# Covering a greasy groove with acidic edges: an antibody Fv against ribosomal protein uL23

Some protein surfaces ask a binder for two things at once. The target here, large ribosomal subunit protein uL23 from a Candidatus Saccharibacteria bacterium, offers a patch where oily side chains sit next to acidic ones, with stretches of exposed backbone between them. Oily surface rewards close, water-excluding contact, while carboxylates and bare backbone reward charge and hydrogen bonds. A side chain that suits one part can be wasted a few ångströms away.

The binder is an antibody Fv. Its residues carry the prefix H: (heavy chain) or L: (light chain), while residues without a prefix belong to the target. Numbering runs sequentially along each chain. All the structures and binding changes below are a computational model's predictions; none was measured.

Target sequence: MTPITLKPVITEKSMTMAAKGVYMFDVNPRANKPLIATAVKDQFKVDATQVRILIIKGKVKKFKGVEGQRKDKKRAYVTVKKGQKIAVFEINEEAK

Starting design: VH: QVQLQQSGPELVKPGVSVKISCKASGYDFTDDWMYWVKQRPGQGLEWIGWILPGYGITKYNEKFKGKATLTADTSSSTASMQLSSLTSEDSAVYFCARLSKGAYFYWGQGTSVTVSS VL: DIVLTQSPASLAVSLGQRATISCRASESHSSSRRTTFNWYQQKPGQPPKLLIYRASNLASGIPARFSGSGSRTDFTLTINPVEADDVATYYCQQLKGVLTTFGSGTKLEIK

The two are predicted to dock like this:
């Protein structure tokens, strides 16, 4: 049983979504919605109300006429229960 | 009290690499971004990149990709920056800086790097 | 990338006068309302010292003669009255999420 990896995605977009309670993670390929919801609760002590998964296709590259493709990324968008927050994303809280 | 203690001055020859360290205390090293900032003599402040130590996630200013490599050792609460293939343009003071949750920097004392033949 | 335009590059004021330093951010990169502005003072041989955070909040231990104002893309640091201890270089900083940039700096001199 391999644990689900939840690697925070840190971009301007992801930080904006975090302010709205939606958290972006890159996850291992075997992750599914129920496993991600459980992992988020176990690792961050928050309750997922929605999990969306997106597959980001690897770019196709040519090297000396030979095609190669970078690995796909599986990205999760985790909506948490209102009032809950994931600390690693708590930067630039709204100024008073 | 947040403290960032940087390694001492470096005098090096062109073409070699140098590694600067920054030991952190007084906060949770794994949860806050550690930035690196360059300041050449008589010039302004330029961010190099950041590391999120608990996850090993890095982001670099495009200007410094290939020049700087950021690492962190969470067991010793130490962030490090390696500068490769040094030239005279790399002579500067380098700061580590912790980004607080309040969105401002706590600064290390700076490390002077002098590249001379 | 964020571009900060700081002016003036140098400023000479008499003791007791008002000094005003401006910082303007480019509009690019912001799709977020999580943008903040900070002001730092730096004396030779020292790291930058926080003066003002989140545009207008006075940092702990900083005299009330320092103040910050502004919004959106235009921000101002005011020193009133200027004292001899204020001889330094001043930098603005913008943070947009975790993306940061610094202004070019303003050297403050007496007289």
């Amino acid at each position: 049983m391999t644990p689900i990896t939840l690697k925070p995605v840190i971009t301007e977009k992801s930080m904006t979504m975090a302010a709205k309670g939606v958290y972006m993670f890159d996850v291992n390929p075997r992750a599914n919605k129920p496993l991600i919801a459980t992992a988020v609760k176990d690792q961050f002590k928050v309750d997922a109300t929605q999990v969306r998964i997106l597959i980001i296709k690897g770019k196709v590259k040519k090297f000396k006429g030979v095609e190669g493709q970078r690995k796909d990324k599986k990205r999760a968008y985790v909506t948490v229960k209102k009032g809950q927050k994931i600390a690693v994303f708590e930067i630039n809280e709204e100024a008073k | 009290q947040v403290q960032l203690q940087q390694s001492g001055p470096e005098l090096v020859k062109p073409g070699v690499s140098v590694k600067i360290s920054c030991k952190a205390s007084g906060y949770d090293f794994t949860d806050d971004w550690m930035y690196w900032v360059k300041q050449r003599p008589g010039q302004g402040l330029e961010w190099i990149g950041w590391i999120l130590p608990g996850y090993g996630i890095t982001k670099y200013n495009e200007k410094f990709k290939g020049k700087a490599t950021l690492t962190a050792d969470t067991s010793s609460s130490t962030a490090s920056m390696q500068l490769s293939s040094l030239t005279s343009e790399d002579s500067a003071v380098y700061f580590c800086a912790r980004l607080s949750k309040g969105a401002y920097f706590y600064w290390g004392q700076g490390t002077s790097v002098t590249v001379s033949s | 990338d964020i571009v900060l335009t700081q002016s003036p590059a140098s400023l000479a004021v008499s003791l007791g006068q008002r000094a005003t330093i401006s910082c303007r951010a480019s509009e690019s990169h912001s799709s977020s309302r999580r943008t903040t502005f900070n002001w730092y003072q730096q004396k030779p041989g020292q790291p930058p010292k926080l003066l003002i955070y989140r545009a207008s909040n006075l940092a702990s231990g900083i005299p009330a003669r320092f103040s910050g104002s502004g919004s959106r893309t235009d921000f101002t640091l005011t020193i009133n009255p200027v004292e001899a201890d204020d001889v330094a270089t001043y930098y603005c900083q913008q943070l947009k999420g975790v993306l940061t940039t610094f202004g070019s700096g303003t050297k403050l001199e007496i007289k």

The oily part of the site includes Pro8, Ile10, Phe44, Val88 and Ile91. The acidic part includes Glu12, Glu90, Glu93 and Glu94. Each variant was compared with the incumbent, the best design so far, which at first was the starting design.

## 1. H:Y55W, L:S32H and L:G97K

In the incumbent, H:Tyr55 packed against Pro8 and Val88. L:Ser32 grazed Thr16, and L:Gly97 grazed Ile91. When the three edits were introduced, predicted binding held about steady, and the incumbent stayed. H:Trp55 reached Lys7, Pro8, Phe44 and Val88 and hydrogen-bonded to the backbone of Leu6, while L:Lys97 met Glu12, Met15 and Thr16. L:His32 found no steady partner. Losses elsewhere, including L:Arg34's side-chain bond to the backbone of Ile91, may have offset the gains.

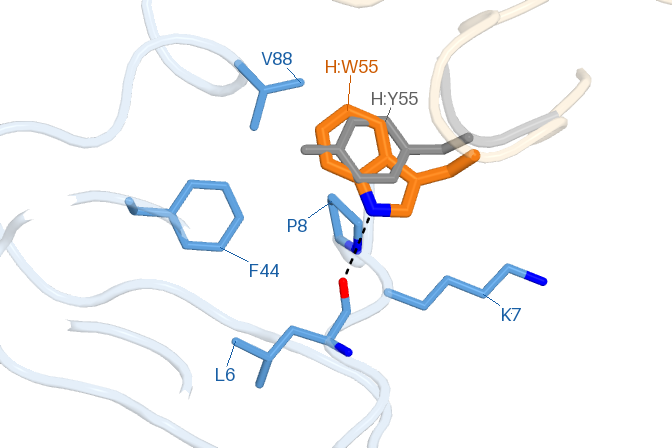
Close-up of H:Y55W, with the old side chain in gray, the new one in orange and target residues Leu6, Lys7, Pro8, Phe44 and Val88 in blue. In every panel, a dashed line is a polar contact in that particular model; the text goes by what most predictions agree on, which may be fewer bonds.

## 2. H:K101R and L:R34L

H:Lys101 hydrogen-bonded to the backbone of Ala87. L:Arg34 packed on Ala19 and Asn92 and bonded to the backbone of Ile91, with its own backbone bonded to Asn92. Benchmarked against the incumbent, this variant was predicted to bind better and became the new incumbent. H:Arg101 now bonded to the backbone of both Ala87 and Glu90, and its own backbone paired with Asn92 and Glu93. L:Leu34 packed only on Thr16. Arginine can form more hydrogen bonds than lysine, which probably helped, though the two edits were not separated.

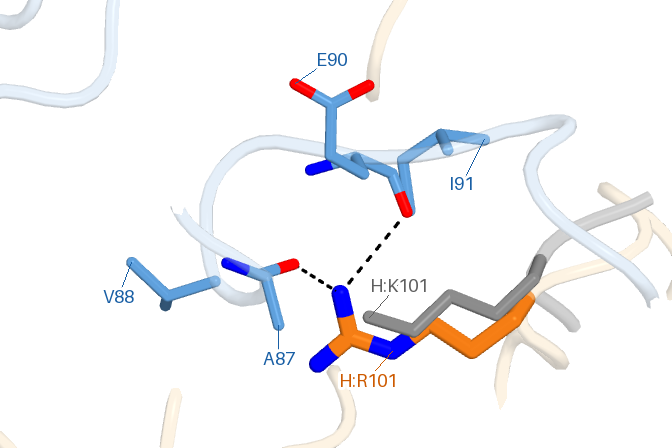
Close-up of H:K101R with target residues Ala87, Val88, Glu90 and Ile91.

## 3. H:L52Q, H:Y55L and L:L99R

H:Leu52 packed on Val88, H:Tyr55 on Pro8, and L:Leu99 lightly brushed Glu12. Relative to the incumbent, these edits made the modelled interaction far weaker, and they were dropped. The model could not settle on a reliable placement for the variant, so there are no new contacts to read. Polar glutamine in place of a leucine facing Val88 is a plausible cost, but the edits came as a set.

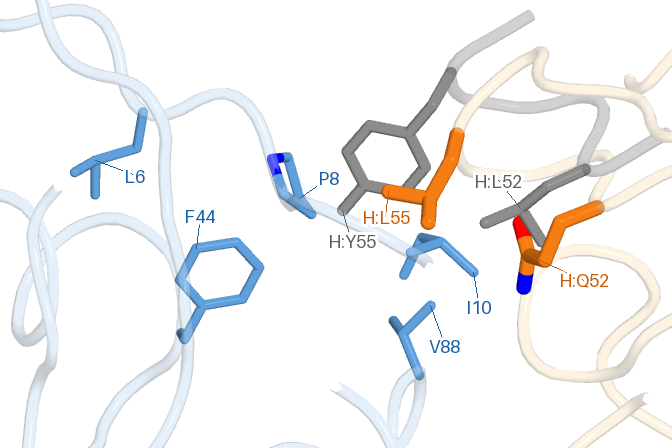
Close-up of H:Y55L and H:L52Q with target residues Leu6, Pro8, Ile10, Phe44 and Val88.

## 4. H:Y55S, H:Y104W and L:L99I

H:Tyr55 again packed on Pro8, H:Tyr104 hydrogen-bonded to Glu94, and L:Leu99 made slight contact with Glu12. The computed verdict on this variant was strongly destabilizing, and the incumbent stayed. Once more the predicted pose was too uncertain to interpret. Two losses may have contributed: serine is too small to replace tyrosine's ring, and tryptophan lacks the hydroxyl that tyrosine has.

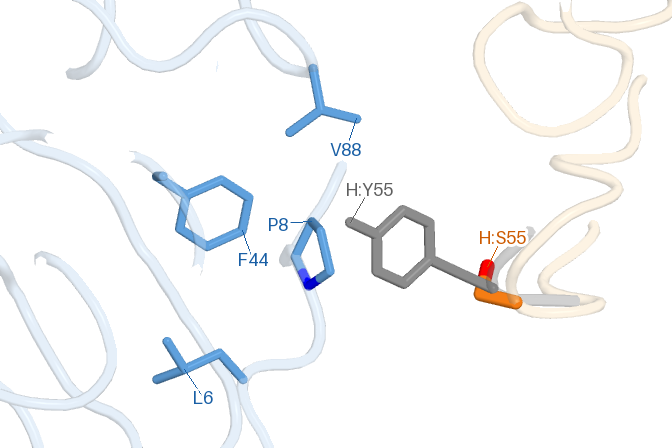
Close-up of H:Y55S, laid onto the earlier design's pose, with target residues Leu6, Pro8, Phe44 and Val88.

## 5. H:Y55L and H:G102T

Here H:Tyr55 packed on Pro8 and H:Gly102 only skimmed Glu94. If you made these edits in the incumbent, predicted binding stayed about where it was, so nothing was carried forward. H:Leu55 kept the Pro8 contact, and H:Thr102 packed on Glu94 and Ala95. Leucine is still oily, which may be why it was tolerated. The result also suggests that Y55L alone does not account for the collapse in trial 3.

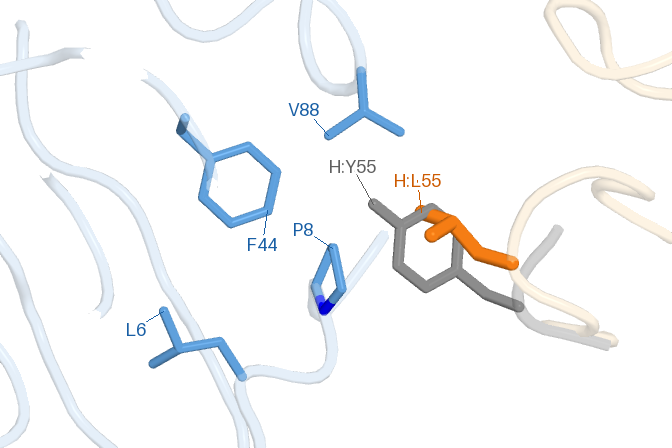
Close-up of H:Y55L with target residues Leu6, Pro8, Phe44 and Val88.

## 6. H:W33Y, H:Y55F and L:G97V

H:Trp33 packed on Ile10, Val88 and Ile91, H:Tyr55 on Pro8, and L:Gly97 just met Ile91. With all three edits introduced into the incumbent, predicted binding improved, and the variant took over as incumbent. H:Tyr33 held Ile10 and Ile91 and added a hydrogen bond to the backbone of Val88. H:Phe55 covered Pro8, Phe44 and Val88, and L:Val97 packed on Glu12 and Met15. Added oily contact and the new hydrogen bond both fit the gain, but their shares are unknown.

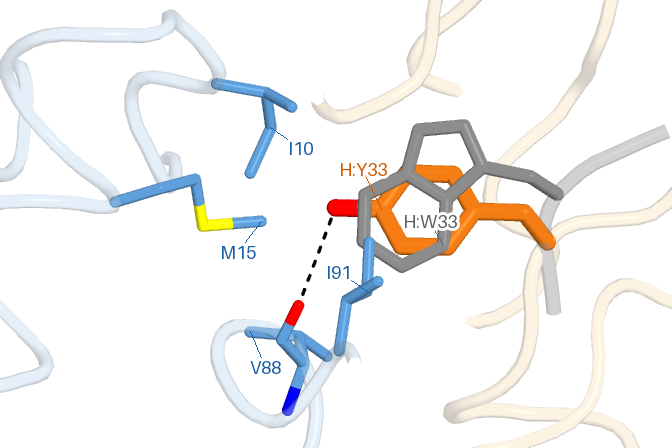
Close-up of H:W33Y with target residues Ile10, Met15, Val88 and Ile91.

## 7. H:F55W and L:L34W

H:Phe55 packed on Pro8, Phe44 and Val88, and L:Leu34 on Met15 and Thr16. Benchmarked against the incumbent, the double variant was predicted to bind worse and was set aside. L:Trp34 did gain contacts, with Glu12, Asn92 and a hydrogen bond to Thr16. But H:Trp55 lost Val88, H:Tyr33 lost its bond to that residue's backbone, and H:Trp50 lost Ile10. The extra bulk may have disturbed the heavy chain's fit.

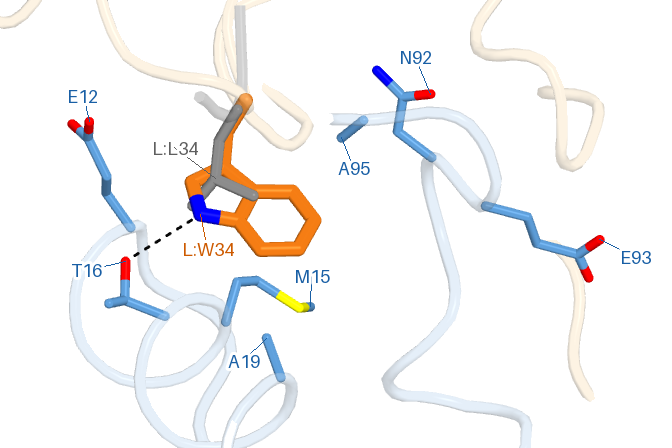
Close-up of L:L34W with target residues Glu12, Met15, Thr16, Ala19, Asn92, Glu93 and Ala95.

## 8. L:S32Y, L:L34M and L:T35Y

L:Leu34 packed on Met15 and Thr16, while L:Ser32 and L:Thr35 had no steady target contact. Relative to the incumbent, the trio made the predicted interaction neither clearly stronger nor weaker, and the incumbent stayed. L:Met34 still packed on Met15, L:Tyr35 barely reached Glu12, and L:Tyr32 reached nothing steadily. Methionine resembles leucine in size and oiliness, which fits the small effect.

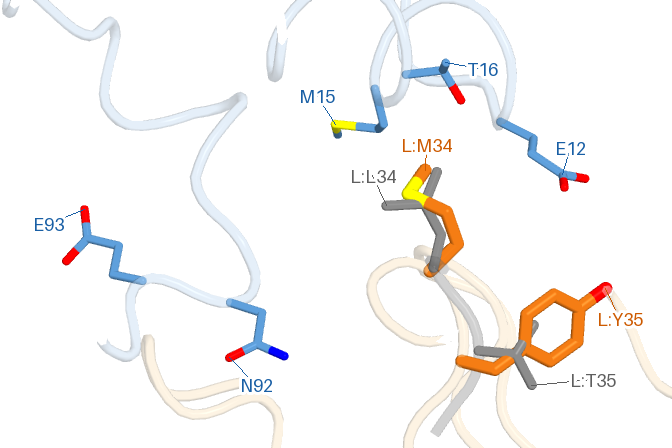
Close-up of L:L34M and L:T35Y with target residues Glu12, Met15, Thr16, Asn92 and Glu93.

## 9. H:W50E and H:A103Y

H:Trp50 packed on Ile10, and H:Ala103 on Asn92. The model scored this variant as severely destabilizing for binding, and it went no further. No dependable pose emerged. Swapping a large aromatic for a negative charge beside Ile10 is a likely problem, although the bulkier H:Tyr103 could also have contributed.

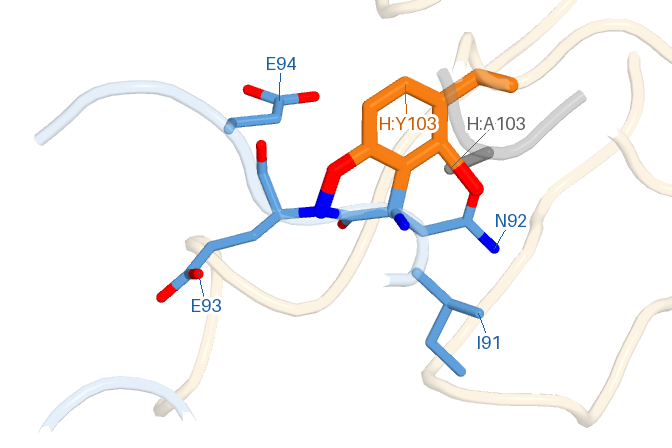
Close-up of H:A103Y with target residues Ile91, Asn92, Glu93 and Glu94.

## 10. H:F55L, L:S32R and L:R54Y

H:Phe55 packed on Pro8, Phe44 and Val88. L:Ser32 had no steady contact, and L:Arg54 touched Asn92 only lightly. If you made these edits, predicted binding went down sharply, so the incumbent stood. The variant's placement was unreliable, and the earlier contacts do not explain so large a drop. Leucine at H:55 had been tolerated in trial 5, though in a different background.

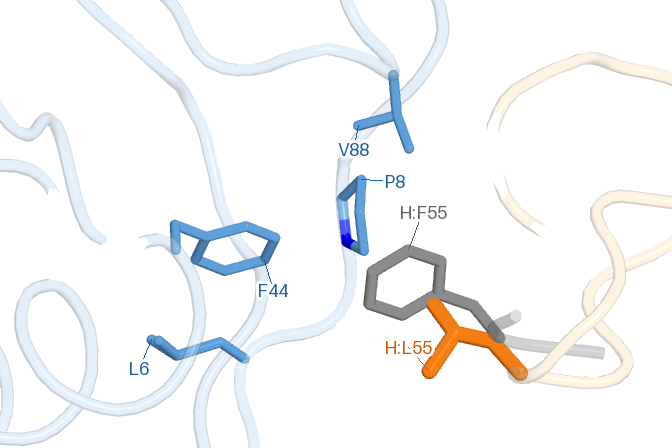
Close-up of H:F55L, laid onto the earlier design's pose, with target residues Leu6, Pro8, Phe44 and Val88.

## 11. H:L52E, H:G102Q and L:S31V

H:Leu52 packed on Val88, H:Gly102 came just within reach of Asn92, and L:Ser31 did the same with Glu12. When these edits entered the incumbent, predicted binding declined by a large margin, and they were discarded. Again no trustworthy pose was available. A charged glutamate is poorly suited to oily Val88, much as glutamine may have been in trial 3, but neither trial isolated position 52.

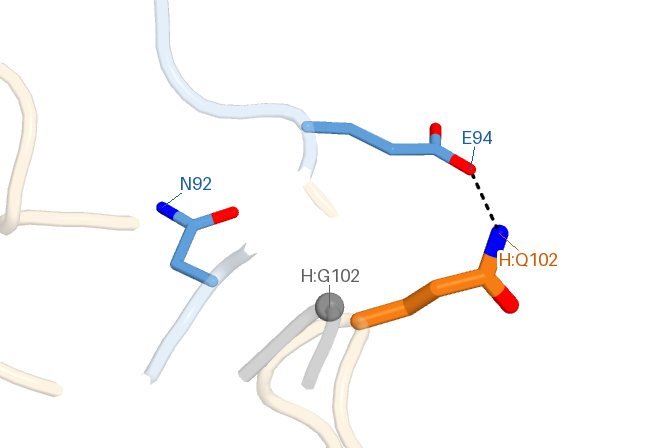
Close-up of H:G102Q with target residues Asn92 and Glu94.

## 12. H:I57V and L:K96R

H:Ile57 packed on Lys7 and Pro8, and L:Lys96 formed a salt bridge with Glu12. Benchmarked against the incumbent, this variant ranked higher for predicted binding and replaced it. H:Val57 kept only Lys7, and L:Arg96 preserved the salt bridge. Both edits conserved the character of the old residue, but the contacts do not show where the gain came from.

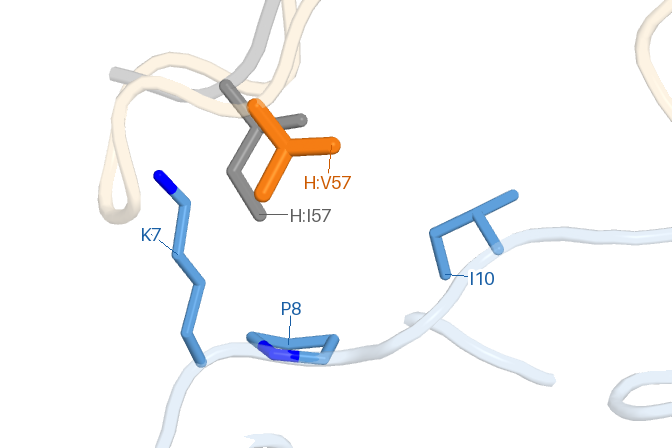
Close-up of H:I57V with target residues Lys7, Pro8 and Ile10.

## 13. H:Y33R and H:V57H

H:Tyr33 packed on Ile10 and Ile91 and bonded to the backbone of Val88, while H:Val57 packed on Lys7. Relative to the incumbent, the pair made the modelled interaction much weaker and was rejected. H:Arg33 only grazed Ile10, Met15 and Ile91, and H:His57 shifted to Ile10. H:Arg101 gained a salt bridge with Glu93 but lost its bonds to the backbone of Ala87 and Glu90. A positive charge among oily residues probably hurt.

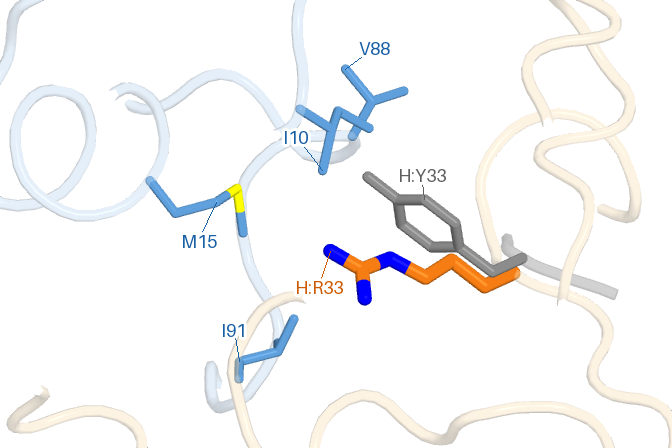
Close-up of H:Y33R with target residues Ile10, Met15, Val88 and Ile91.

## 14. H:Y33I and H:R101Y

H:Tyr33 made the same contacts as before. H:Arg101 bonded to the backbone of Ala87 and Glu90, packed on Ala87, and paired backbone to backbone with Glu93. The computed verdict was heavily destabilizing, and the incumbent remained. H:Ile33 kept only Ile91, and H:Tyr101 barely met Glu93. Isoleucine's side chain cannot hydrogen-bond, and tyrosine lacks arginine's charge, so both edits may have cost polar contacts.

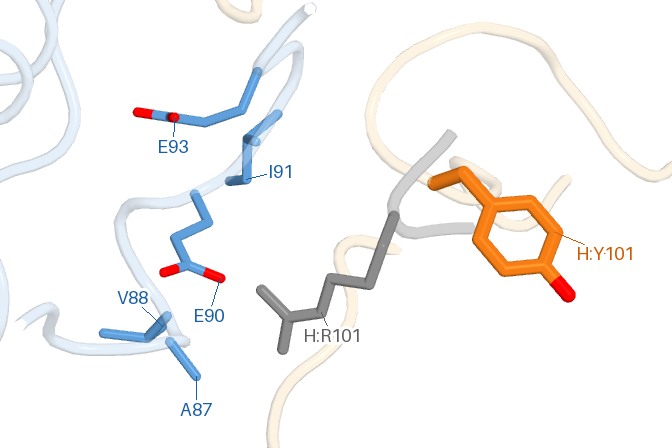
Close-up of H:R101Y with target residues Ala87, Val88, Glu90, Ile91 and Glu93.

## 15. H:D31W, H:D32S and H:F105D

H:Asp31 packed on Val88, while H:Asp32 and H:Phe105 had no steady target contact. If you made these three edits, predicted binding went up, and the variant became the incumbent. H:Trp31 spread over Gln43, Phe44 and Val88, H:Ser32 lightly touched Ala95, and H:Asp105 stayed out of contact. H:Ser100, itself unedited, gained a bond to the backbone of Ala95. Some contacts from H:Tyr33, H:Phe55 and H:Arg101 were lost. The large aromatic's oily contact is the likeliest contributor, though it was not tested alone.

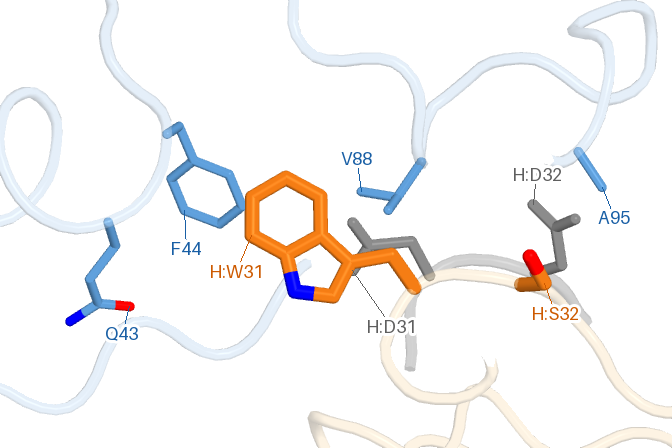
Close-up of H:D31W and H:D32S with target residues Gln43, Phe44, Val88 and Ala95.

## 16. H:F55Y and H:S100A

H:Phe55 packed on Pro8 and Phe44, and H:Ser100 packed on Ala95 and bonded to its backbone. With both edits introduced, predicted binding declined, and the incumbent held. H:Tyr55 added Leu6, and H:Arg101 gained a salt bridge with Glu94, but H:Ala100 only skimmed Ile91, Glu93 and Ala95. Alanine's side chain cannot replace serine's hydrogen bond, which may explain the loss.

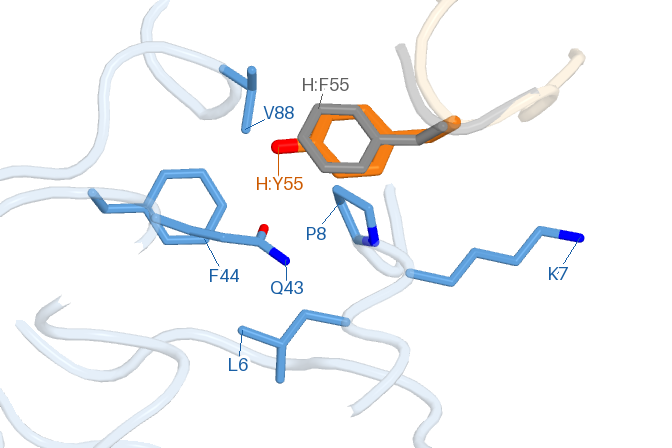
Close-up of H:F55Y with target residues Leu6, Lys7, Pro8, Gln43, Phe44 and Val88.

## The overall best

The best design was the variant from trial 15, which also carries the edits kept from trials 2, 6 and 12. It was predicted to bind far better than the starting design.

Final design: VH: QVQLQQSGPELVKPGVSVKISCKASGYDFTWSYMYWVKQRPGQGLEWIGWILPGFGVTKYNEKFKGKATLTADTSSSTASMQLSSLTSEDSAVYFCARLSRGAYDYWGQGTSVTVSS VL: DIVLTQSPASLAVSLGQRATISCRASESHSSSRLTTFNWYQQKPGQPPKLLIYRASNLASGIPARFSGSGSRTDFTLTINPVEADDVATYYCQQLRVVLTTFGSGTKLEIK

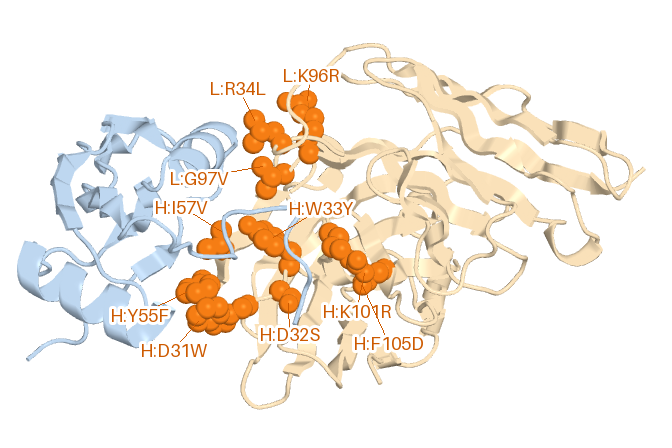
The whole final complex, with the target in pale blue, the binder in pale orange and the side chains that differ from the start as orange spheres.

## What this target wants from a binder

The predictions favor a heavy chain that covers the oily surface with mostly aromatic side chains. H:Trp31 lies over Phe44 and Val88, H:Trp50 and H:Tyr33 meet Ile10, and H:Phe55 covers Pro8 and Phe44. H:Leu52 adds contact with Val88. At H:33, tyrosine looks useful for combining a ring with a hydrogen bond to the backbone of Val88; the variants with arginine or isoleucine there fared much worse. At H:55, phenylalanine appeared in the best designs. Tryptophan, tyrosine and leucine gave mixed or context-dependent results, and the one variant with serine did badly.

Around the oily center, polar groups matter. H:Arg101 is favored near the acidic loop and its exposed backbone, H:Ser100 can bond to the backbone of Ala95, and L:Arg96 pairs with Glu12. On the light chain, modest oily residues seem to suit the area around Met15: leucine or methionine at L:34, and valine at L:97.

The clearest things to avoid are charged or polar replacements where the heavy chain meets oily residues, at H:33, H:50 and H:52. Extra bulk at L:34 also looks risky. Nearly all of this rests on edits made together, so each position is a well-motivated suspect rather than a proven cause, and testing the edits singly would be the natural next step.